# Side-chain replacements in an antibody Fv against a tail fiber protein

The site on this tail fiber protein posed a mixed chemical problem. Its loops and strands placed aromatic and aliphatic side chains among polar groups, with an acid and a base side by side, so a binder had to cover greasy surface while accommodating charge.

Target sequence: MKITHKKEEVTTVDLNSLPSGTVFRFPDNTTLYVKGSVSESPNVTINSDRAITLRLSDGNVTAPSIWCRVIPVSAELLVDNT

Starting Fv: VH: QVQLKQSDAELVKPGASVKISCKASGYTFEYELIHWVKQKPEQGLDWIGYIVLSNGGTKYNEKFKDKVTLTADKSSSTASMHLNSLTSEDSAVYFCKRDGIYIDYWGQGTTLTVSS VL: DILMTQSHKFMSTSVGDRVSITCKASQDIGNYLAWYQQKPGRSPKVLIYSATNRATGVPDRFTGSGSGTDFTLTISNVQSEDLTDYFCQQSRSPSQTFGVGTKLELK

Computed backbone of the complex, before any changes:
Amino acid sequence: MKITHKKEEVTTVDLNSLPSGTVFRFPDNTTLYVKGSVSESPNVTINSDRAITLRLSDGNVTAPSIWCRVIPVSAELLVDNT
Amino acid sequence: QVQLKQSDAELVKPGASVKISCKASGYTFEYELIHWVKQKPEQGLDWIGYIVLSNGGTKYNEKFKDKVTLTADKSSSTASMHLNSLTSEDSAVYFCKRDGIYIDYWGQGTTLTVSS
Amino acid sequence: DILMTQSHKFMSTSVGDRVSITCKASQDIGNYLAWYQQKPGRSPKVLIYSATNRATGVPDRFTGSGSGTDFTLTISNVQSEDLTDYFCQQSRSPSQTFGVGTKLELK
């Protein structure tokens, strides 16, 4: 009897397809990012084929290609107002 | 400074295989796409495909799928393009490139000459 | 694939003139268009990104215009170093495509 472990298939999408505010990760990593926007910053110009993203582990801003393959993540921010 | 340094020009015989390398250095985001582009004289630029250095993810132009294999070595920050079964139609300058926020970064090009 | 057409492979001009190089996309690509300059034996250098924005260090005499399907690179006050090749490239899809180029020559 041959036992084959099937690799977990995770659906990737183009980063361009995600709405701003969406949390995502890259296929090989659990590090979380959020997709940003500069729509309320009229003096900030970036190439249209780039996305502004924020790495949640350290707050680093990155601007990957909008064609990067990413995995959307359902996420909630829990705020402690005490 | 982002820099892409490609391997030296190659002169090879028909039917052989060749490897062209592209070493990335400087400030880089590990999930950036490294694109490969073919330029023949008078024929403009053909997009070959891309590879992601950190995980080896690829996308190929269907035109080149059976000719080209892209690989990556994360530890040396090097992308490589392997061309097989070379013919005179493969003679060209090959570039690696990656996108930046305001400018692109291009390797210096590698001239491949396939000649008897 | 999105086809990028540069209808003039060669254009003749004189130093000091104004010249316009055109590029047409086979479908609407919005502003996902870049213009490159390439000198003989060198790699391409981006001049214009997002159809209209000058890249860092590019002289003011280079301007990009258009959106959708019709795009123009205009060079005012042409200099001798501008007499070289120009390509357009779309980034509306992950499969990048380029125009065949326009070579700007001395009249």
């Amino acid at each position: 009897m041959k036992i084959t472990h099937k690799k977990e298939e995770v659906t990737t999408v183009d980063l361009n397809s995600l709405p701003s505010g969406t949390v995502f990760r890259f296929p090989d990593n659990t590090t979380l990012y959020v997709k940003g926007s500069v729509s309320e910053s009229p003096n900030v110009t970036i190439n249209s084929d780039r996305a502004i993203t924020l790495r949640l582990s350290d707050g680093n801003v990155t601007a990957p290609s909008i064609w990067c393959r990413v995995i959307p993540v359902s996420a909630e921010l829990l705020v402690d107002n005490t | 400074q982002v820099q892409l340094k490609q391997s030296d020009a190659e002169l090879v015989k028909p039917g052989a295989s060749v490897k062209i390398s592209c070493k990335a250095s400087g400030y880089t985001f590990e999930y950036e796409l490294i694109h490969w582009v073919k330029q023949k004289p008078e024929q403009g630029l053909d997009w070959i495909g891309y590879i992601v250095l950190s995980n080896g993810g690829t996308k190929y132009n269907e035109k080149f799928k059976d000719k080209v294999t892209l690989t990556a070595d994360k530890s040396s920050s090097t992308a490589s393009m392997h061309l097989n079964s070379l013919t005179s139609e493969d003679s060209a300058v090959y570039f690696c490139k990656r996108d930046g926020i305001y400018i692109d970064y291009w390797g210096q090009g590698t001239t491949l000459t396939v000649s008897s | 694939d999105i086809l990028m057409t540069q209808s003039h492979k060669f254009m003749s001009t004189s130093v000091g003139d104004r010249v316009s190089i055109t590029c047409k996309a086979s479908q609407d690509i919005g502003n996902y268009l870049a213009w490159y300059q390439q000198k003989p034996g060198r790699s391409p250098k981006v001049l214009i990104y997002s159809a209209t924005n000058r890249a860092t260090g590019v002289p003011d005499r280079f301007t990009g215009s258009g959106s959708g399907t019709d795009f123009t690179l205009t060079i005012s006050n042409v200099q001798s170093e501008d007499l070289t090749d120009y390509f357009c490239q779309q980034s509306r899809s992950p499969s990048q495509t380029f125009g065949v180029g326009t070579k700007l020559e001395l009249k």

Residues were numbered sequentially along each chain, not by an antibody scheme. Binder residues carry a VH or VL label, and unlabelled residues belong to the target. All structures and binding outcomes were computed, not measured. Each variant was compared with the parent, the best design up to that point.

## VH Y102Q

VH Y102, in CDR-H3, hydrogen-bonded to the backbone of T45. Predicted engagement of the target by the glutamine variant persisted essentially unchanged, and the parent was retained. The glutamine only grazed T45, while VL Y49 came to rest against that residue, perhaps offsetting the lost bond.

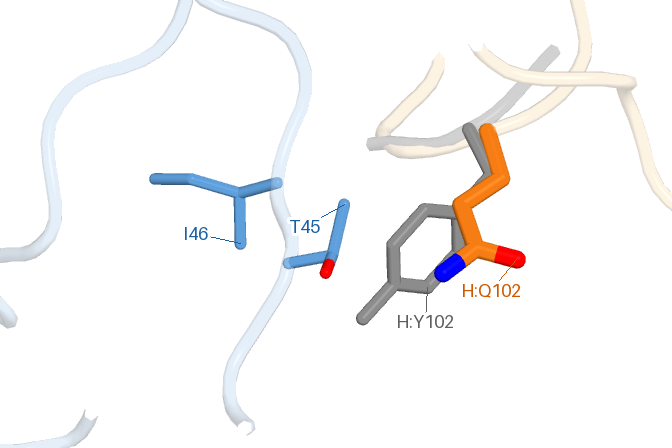
VH Y102Q near T45 and I46, with the old side chain gray, the new one orange and target residues blue. Here and below, any dashes link polar atoms that lie close in one sampled model; some don't hold up in repeat predictions, and the text doesn't count them.

## VL N53L

VL N53, in CDR-L2, made only glancing contact with T45. With leucine there, binding was predicted to be comparable, and the parent stayed. Leucine was just as peripheral, so its hydrophobic surface probably had little to cover.

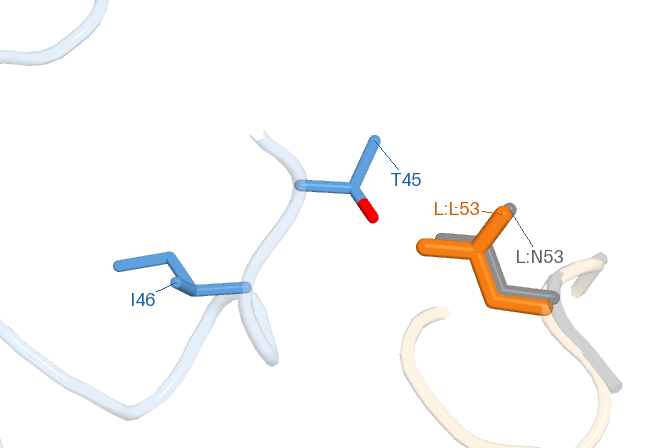
VL N53L near T45 and I46.

## VH D99G

VH D99, in CDR-H3, lay close to the like-charged D49. The predicted outcome was a gain of affinity, and this variant became the parent.

Glycine hardly reached R50, but its neighbours shifted. The VH G100 backbone bonded to R50, and VH Y102 traded its bond to T45 for packing against I46 and a backbone hydrogen bond to N47. VH I101 lost contact with A63. Relief of repulsion was a likely cause of the gain, possibly helped by glycine's backbone freedom.

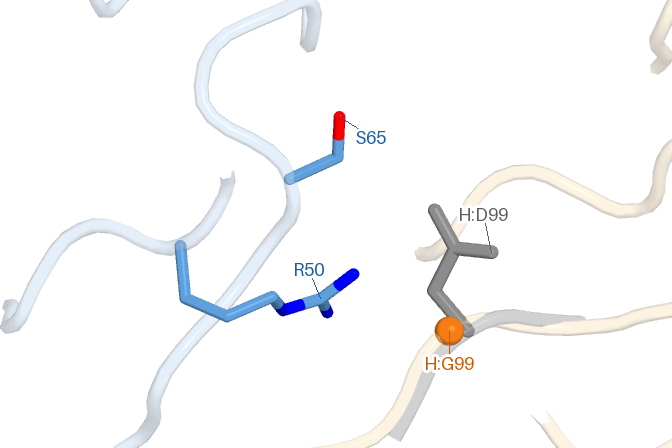
VH D99G with R50 and S65.

## VH L33E

VH L33, in CDR-H1, nestled against S65, W67 and C68. Predicted engagement by the glutamate variant waned sharply, and the parent was kept. No reliable bound arrangement emerged. Burying a carboxylate against this largely nonpolar patch would probably have been costly.

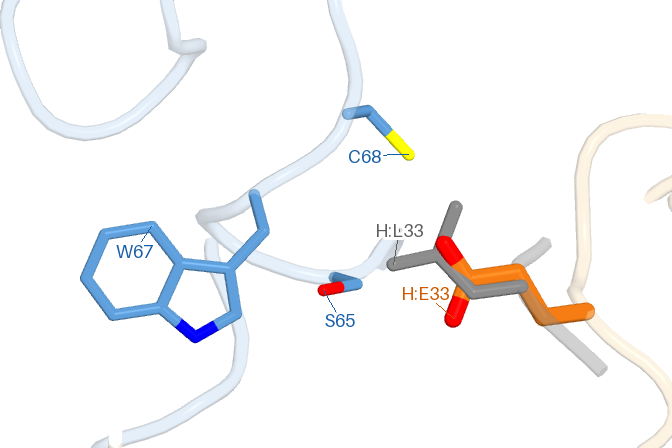
VH L33E with S65, W67 and C68.

## VH L33T

The same leucine, lying on S65, W67 and C68, was replaced by threonine. Binding was predicted to be far poorer, again without a dependable complex, so leucine stayed. Because threonine is neutral, charge alone could not explain both losses. The position seemed to need leucine's nonpolar bulk and reach.

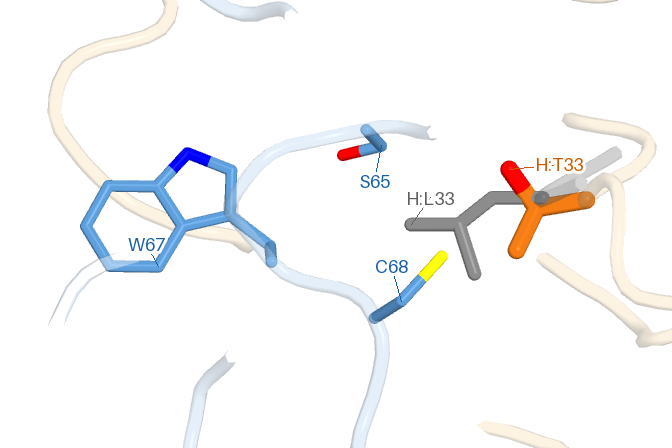
VH L33T with S65, W67 and C68.

## VH Y102E/VL S91I

VH Y102 lay against T45 and I46 and bonded through its backbone to N47. VL S91, in CDR-L3, touched and hydrogen-bonded to D49, and its backbone bonded to W67. The predicted outcome was a loss of affinity, and neither replacement was kept.

Glutamate only brushed T45 and N47, while isoleucine touched D49 without serine's hydrogen bonds. VL Y49 reached I46, but the VH G100 bond to R50 and the VL Y32 contact with D49 disappeared. Depriving D49 of a hydroxyl partner plausibly hurt, although the two replacements could not be separated.

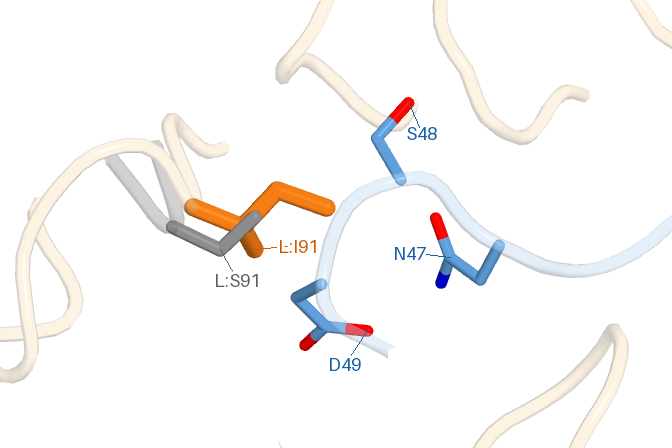
VL S91I with N47, S48 and D49.

## VH G57D/VL Y49F

VH G57, in CDR-H2, had no persistent target contact, and the framework residue VL Y49 leaned on N47. Modelled engagement remained about the same, leaving the parent in place.

Aspartate skimmed P27, and phenylalanine spread across T45, I46 and N47. VH I101 regained A63, while VL N31 lost a backbone hydrogen bond to S48. These small shifts may have cancelled.

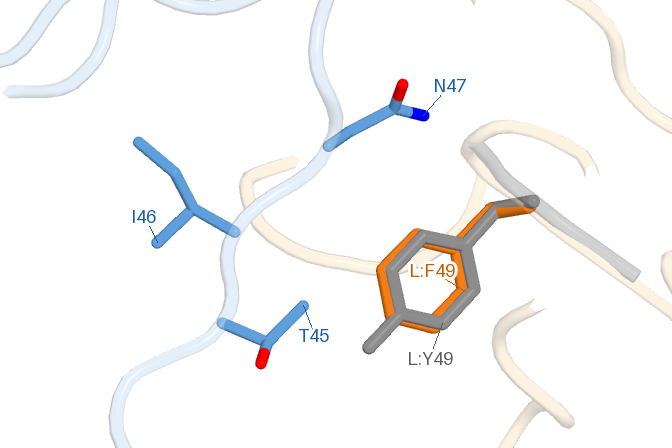
VL Y49F with T45, I46 and N47.

## VH Y31K/G99D

VH Y31, in CDR-H1, covered F26 and N29 and hydrogen-bonded to the latter, while VH G99 sat at the edge of R50. With both replaced, binding was expected to be far poorer, and the parent was retained.

The complex could not be modelled with confidence. The variant removed an aromatic partner from F26 and restored the acid that had sat near D49. Both were plausible liabilities, but their shares were unknown.

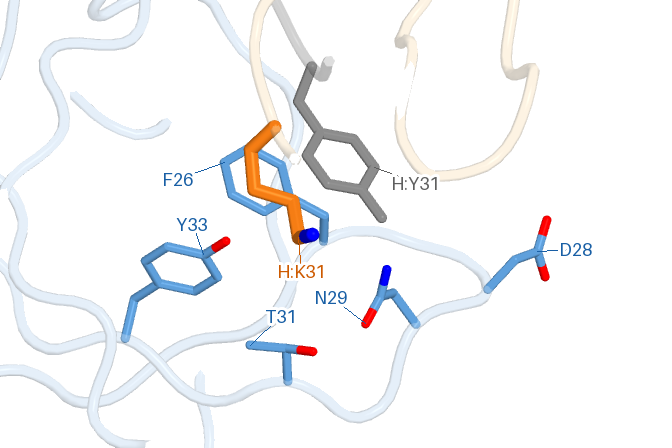
VH Y31K with F26, N29 and Y33 among the surrounding target residues.

## VH Y102F

VH Y102 still rested on T45 and I46, with its backbone bonded to N47. No real change in affinity was predicted for phenylalanine, and it was not carried forward. It preserved those contacts, although VL N31 lost its backbone bond to S48. The tyrosine hydroxyl appeared dispensable in this parent.

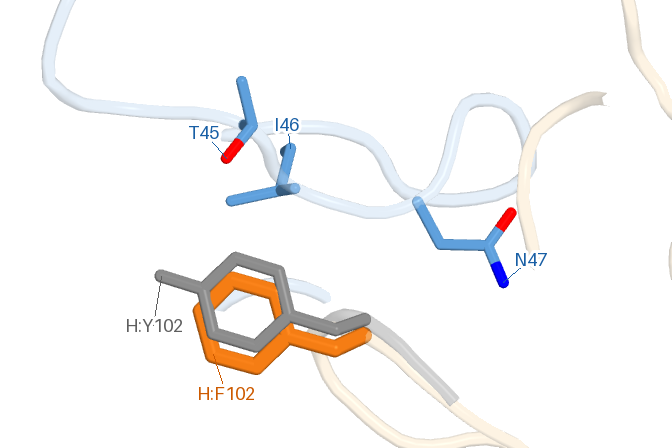
VH Y102F with T45, I46 and N47.

## VH E32D/G57D/Y102Q

VH E32, in CDR-H1, formed a salt bridge with R50 and a hydrogen bond to the S65 backbone. VH G57 had no stable contact, and VH Y102 engaged T45, I46 and N47. Predicted engagement intensified, and the variant became the parent with all three replacements.

VH D32 kept the S65 bond and settled against P64, though the R50 bridge was absent from this model. VH D57 formed a salt bridge with K7. VH Q102 bonded to the T45 backbone and kept the backbone bond to N47, while VL N31 lost its backbone bond to S48.

The new charge pair and the fit against P64 might both have helped. No single replacement could be credited, since VH G57D and VH Y102Q had each appeared in earlier variants without a gain and VH E32D was never tested alone.

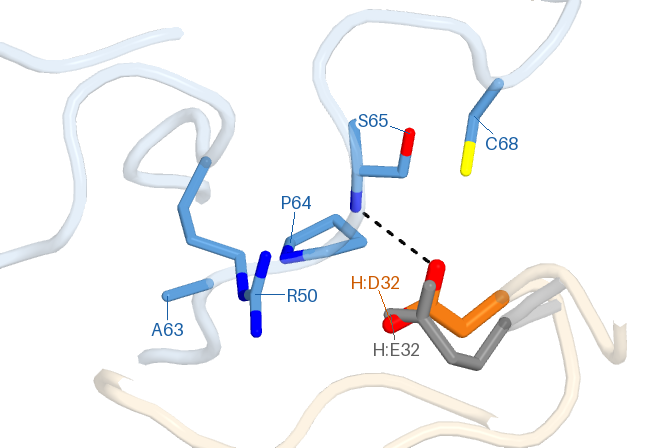
VH E32D with R50, P64 and S65 among the surrounding target residues.

## VL S50T

VL S50, in CDR-L2, hydrogen-bonded to N47 and to both the side chain and backbone of S48. Threonine was predicted to give comparable binding and was not adopted. It kept the bonds to N47 and the S48 backbone, and lay against S48 instead of bonding to its side chain. VH R98 also came near the like-charged R50. Retaining a small hydroxyl side chain probably preserved most of the interaction.

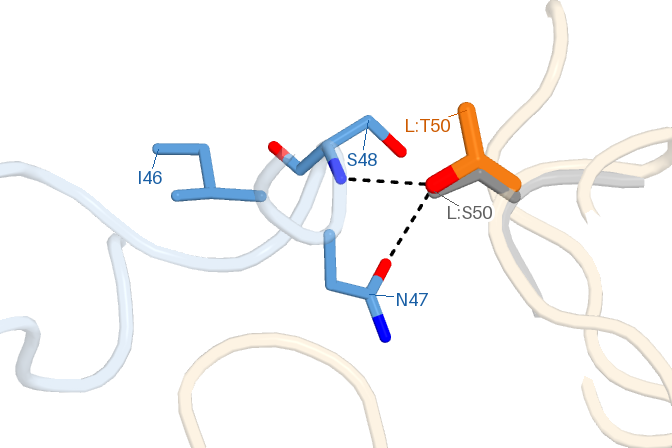
VL S50T with I46, N47 and S48.

## VH Y31F/VL Y49F

VH Y31 covered F26 and N29, with a hydrogen bond to N29, and VL Y49 now touched T45 and N47. The computed outcome was a gain of affinity, making this variant the parent.

Both rings kept their packing partners, but the N29 bond was lost and VH R98 approached R50. These contacts did not explain the gain. Shedding hydroxyls might have eased burial of the rings, though neither replacement was isolated.

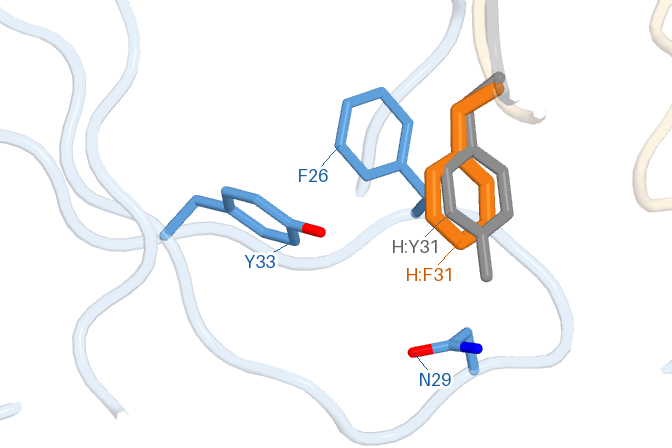
VH Y31F with F26, N29 and Y33.

## VH G100D/I101Q/VL S93Q

The VH G100 backbone bonded to R50. VH I101 lay against I46 and paired backbone to backbone with N47, while VL S93, in CDR-L3, scarcely reached W67. Predicted engagement waned steeply, and the parent stood.

No trustworthy complex was obtained. Aspartate might have crowded the loop or repelled D49, and glutamine would have offered I46 a more polar partner, but the cause could not be assigned.

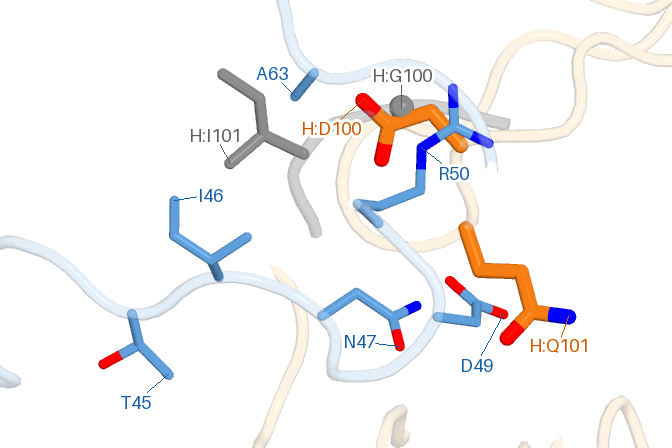
VH G100D/I101Q laid onto the parent's pose, with I46, N47, D49 and R50 among the residues drawn.

## VH G100R/VL Y32W/S91G

VH G100 bonded to R50, VL Y32 in CDR-L1 spanned S48, D49 and I66, and VL S91 bonded to D49 and W67. Binding was predicted to be far poorer, and all three replacements were discarded.

The binding geometry was again unresolved. Arginine near R50, a larger ring and a missing hydroxyl could each have contributed. Both variants that replaced VH G100 fared badly, suggesting little room there, although both carried other changes.

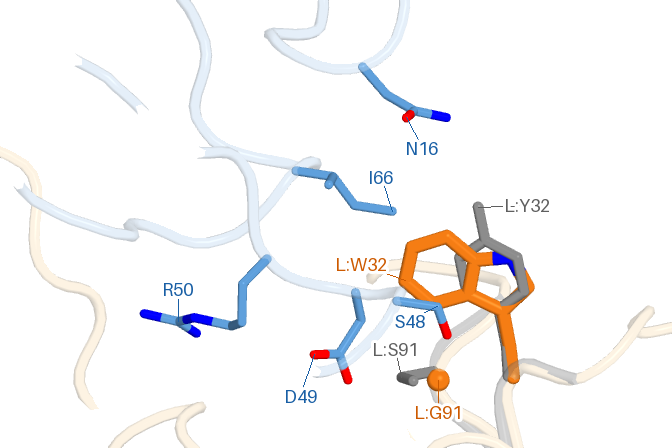
VL Y32W/S91G laid onto the parent's pose, with S48, D49, R50 and I66 among the residues drawn.

## VL R92N

VL R92, in CDR-L3, lightly brushed N16 and W67. The prediction was no appreciable change in affinity, so the parent remained. Asparagine kept only faint contact with W67, suggesting that this side chain contributed little.

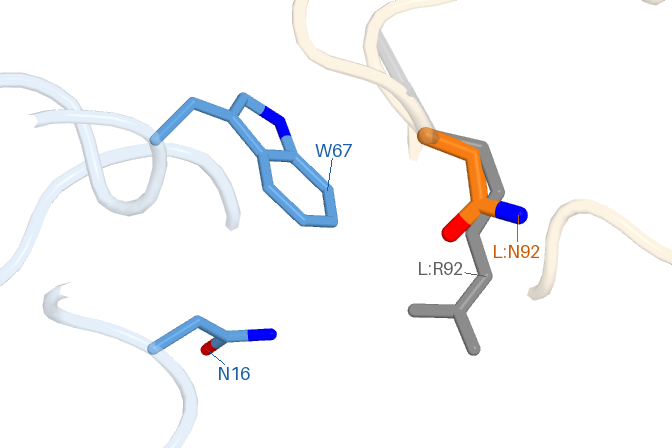
VL R92N near N16 and W67.

## VL Y32F

VL Y32 lay across S48, D49 and I66. Modelled engagement by the phenylalanine variant held about level, and tyrosine was retained. Phenylalanine covered the same residues, so the ring seemed to matter more than its hydroxyl.

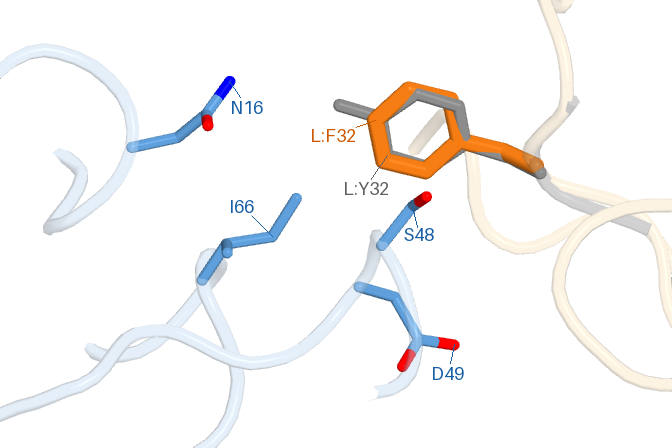
VL Y32F with N16, S48, D49 and I66.

## The resulting design

The best design carried VH Y31F/E32D/G57D/D99G/Y102Q and VL Y49F. It was predicted to bind far better than the starting Fv, with moderate confidence in the modelled interface. In this complex, VH D32 did form a salt bridge with R50.

Final Fv: VH: QVQLKQSDAELVKPGASVKISCKASGYTFEFDLIHWVKQKPEQGLDWIGYIVLSNGDTKYNEKFKDKVTLTADKSSSTASMHLNSLTSEDSAVYFCKRGGIQIDYWGQGTTLTVSS VL: DILMTQSHKFMSTSVGDRVSITCKASQDIGNYLAWYQQKPGRSPKVLIFSATNRATGVPDRFTGSGSGTDFTLTISNVQSEDLTDYFCQQSRSPSQTFGVGTKLELK

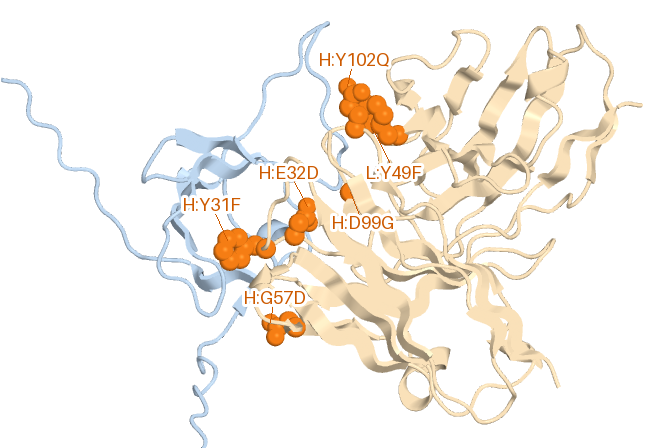
The whole final complex, with the target pale blue, the binder pale orange and side chains differing from the start as orange spheres.

## What the target wanted from a binder

The predictions favored nonpolar cover at several points: leucine at VH 33 against S65, W67 and C68, aromatic rings at VH 29 and 31 over F26, and a ring at VL 32 across S48, D49 and I66. VH I101 against I46, VL F49 against T45 and N47, and VL P94 against W67 completed this packing.

Along the loop from T45 to R50, they favored glycine at VH 99, backbone hydrogen bonds from VH 100 to 102, and small hydroxyl side chains at VL 50 and 91. The best model also paired aspartates at VH 32 and 57 with R50 and K7, although their separate value was not established. VL 53 and 92 tolerated the replacements tried, and VH 102 accepted tyrosine, phenylalanine or glutamine.

The predictions most clearly disfavored an acid at VH 99 beside D49 and a charged or small polar residue at VH 33. With less certainty, because the changes came in combination, they also disfavored lysine at VH 31, charged residues at VH 100, glutamine at VH 101, glutamate at VH 102, tryptophan at VL 32 and loss of the VL S91 hydroxyl.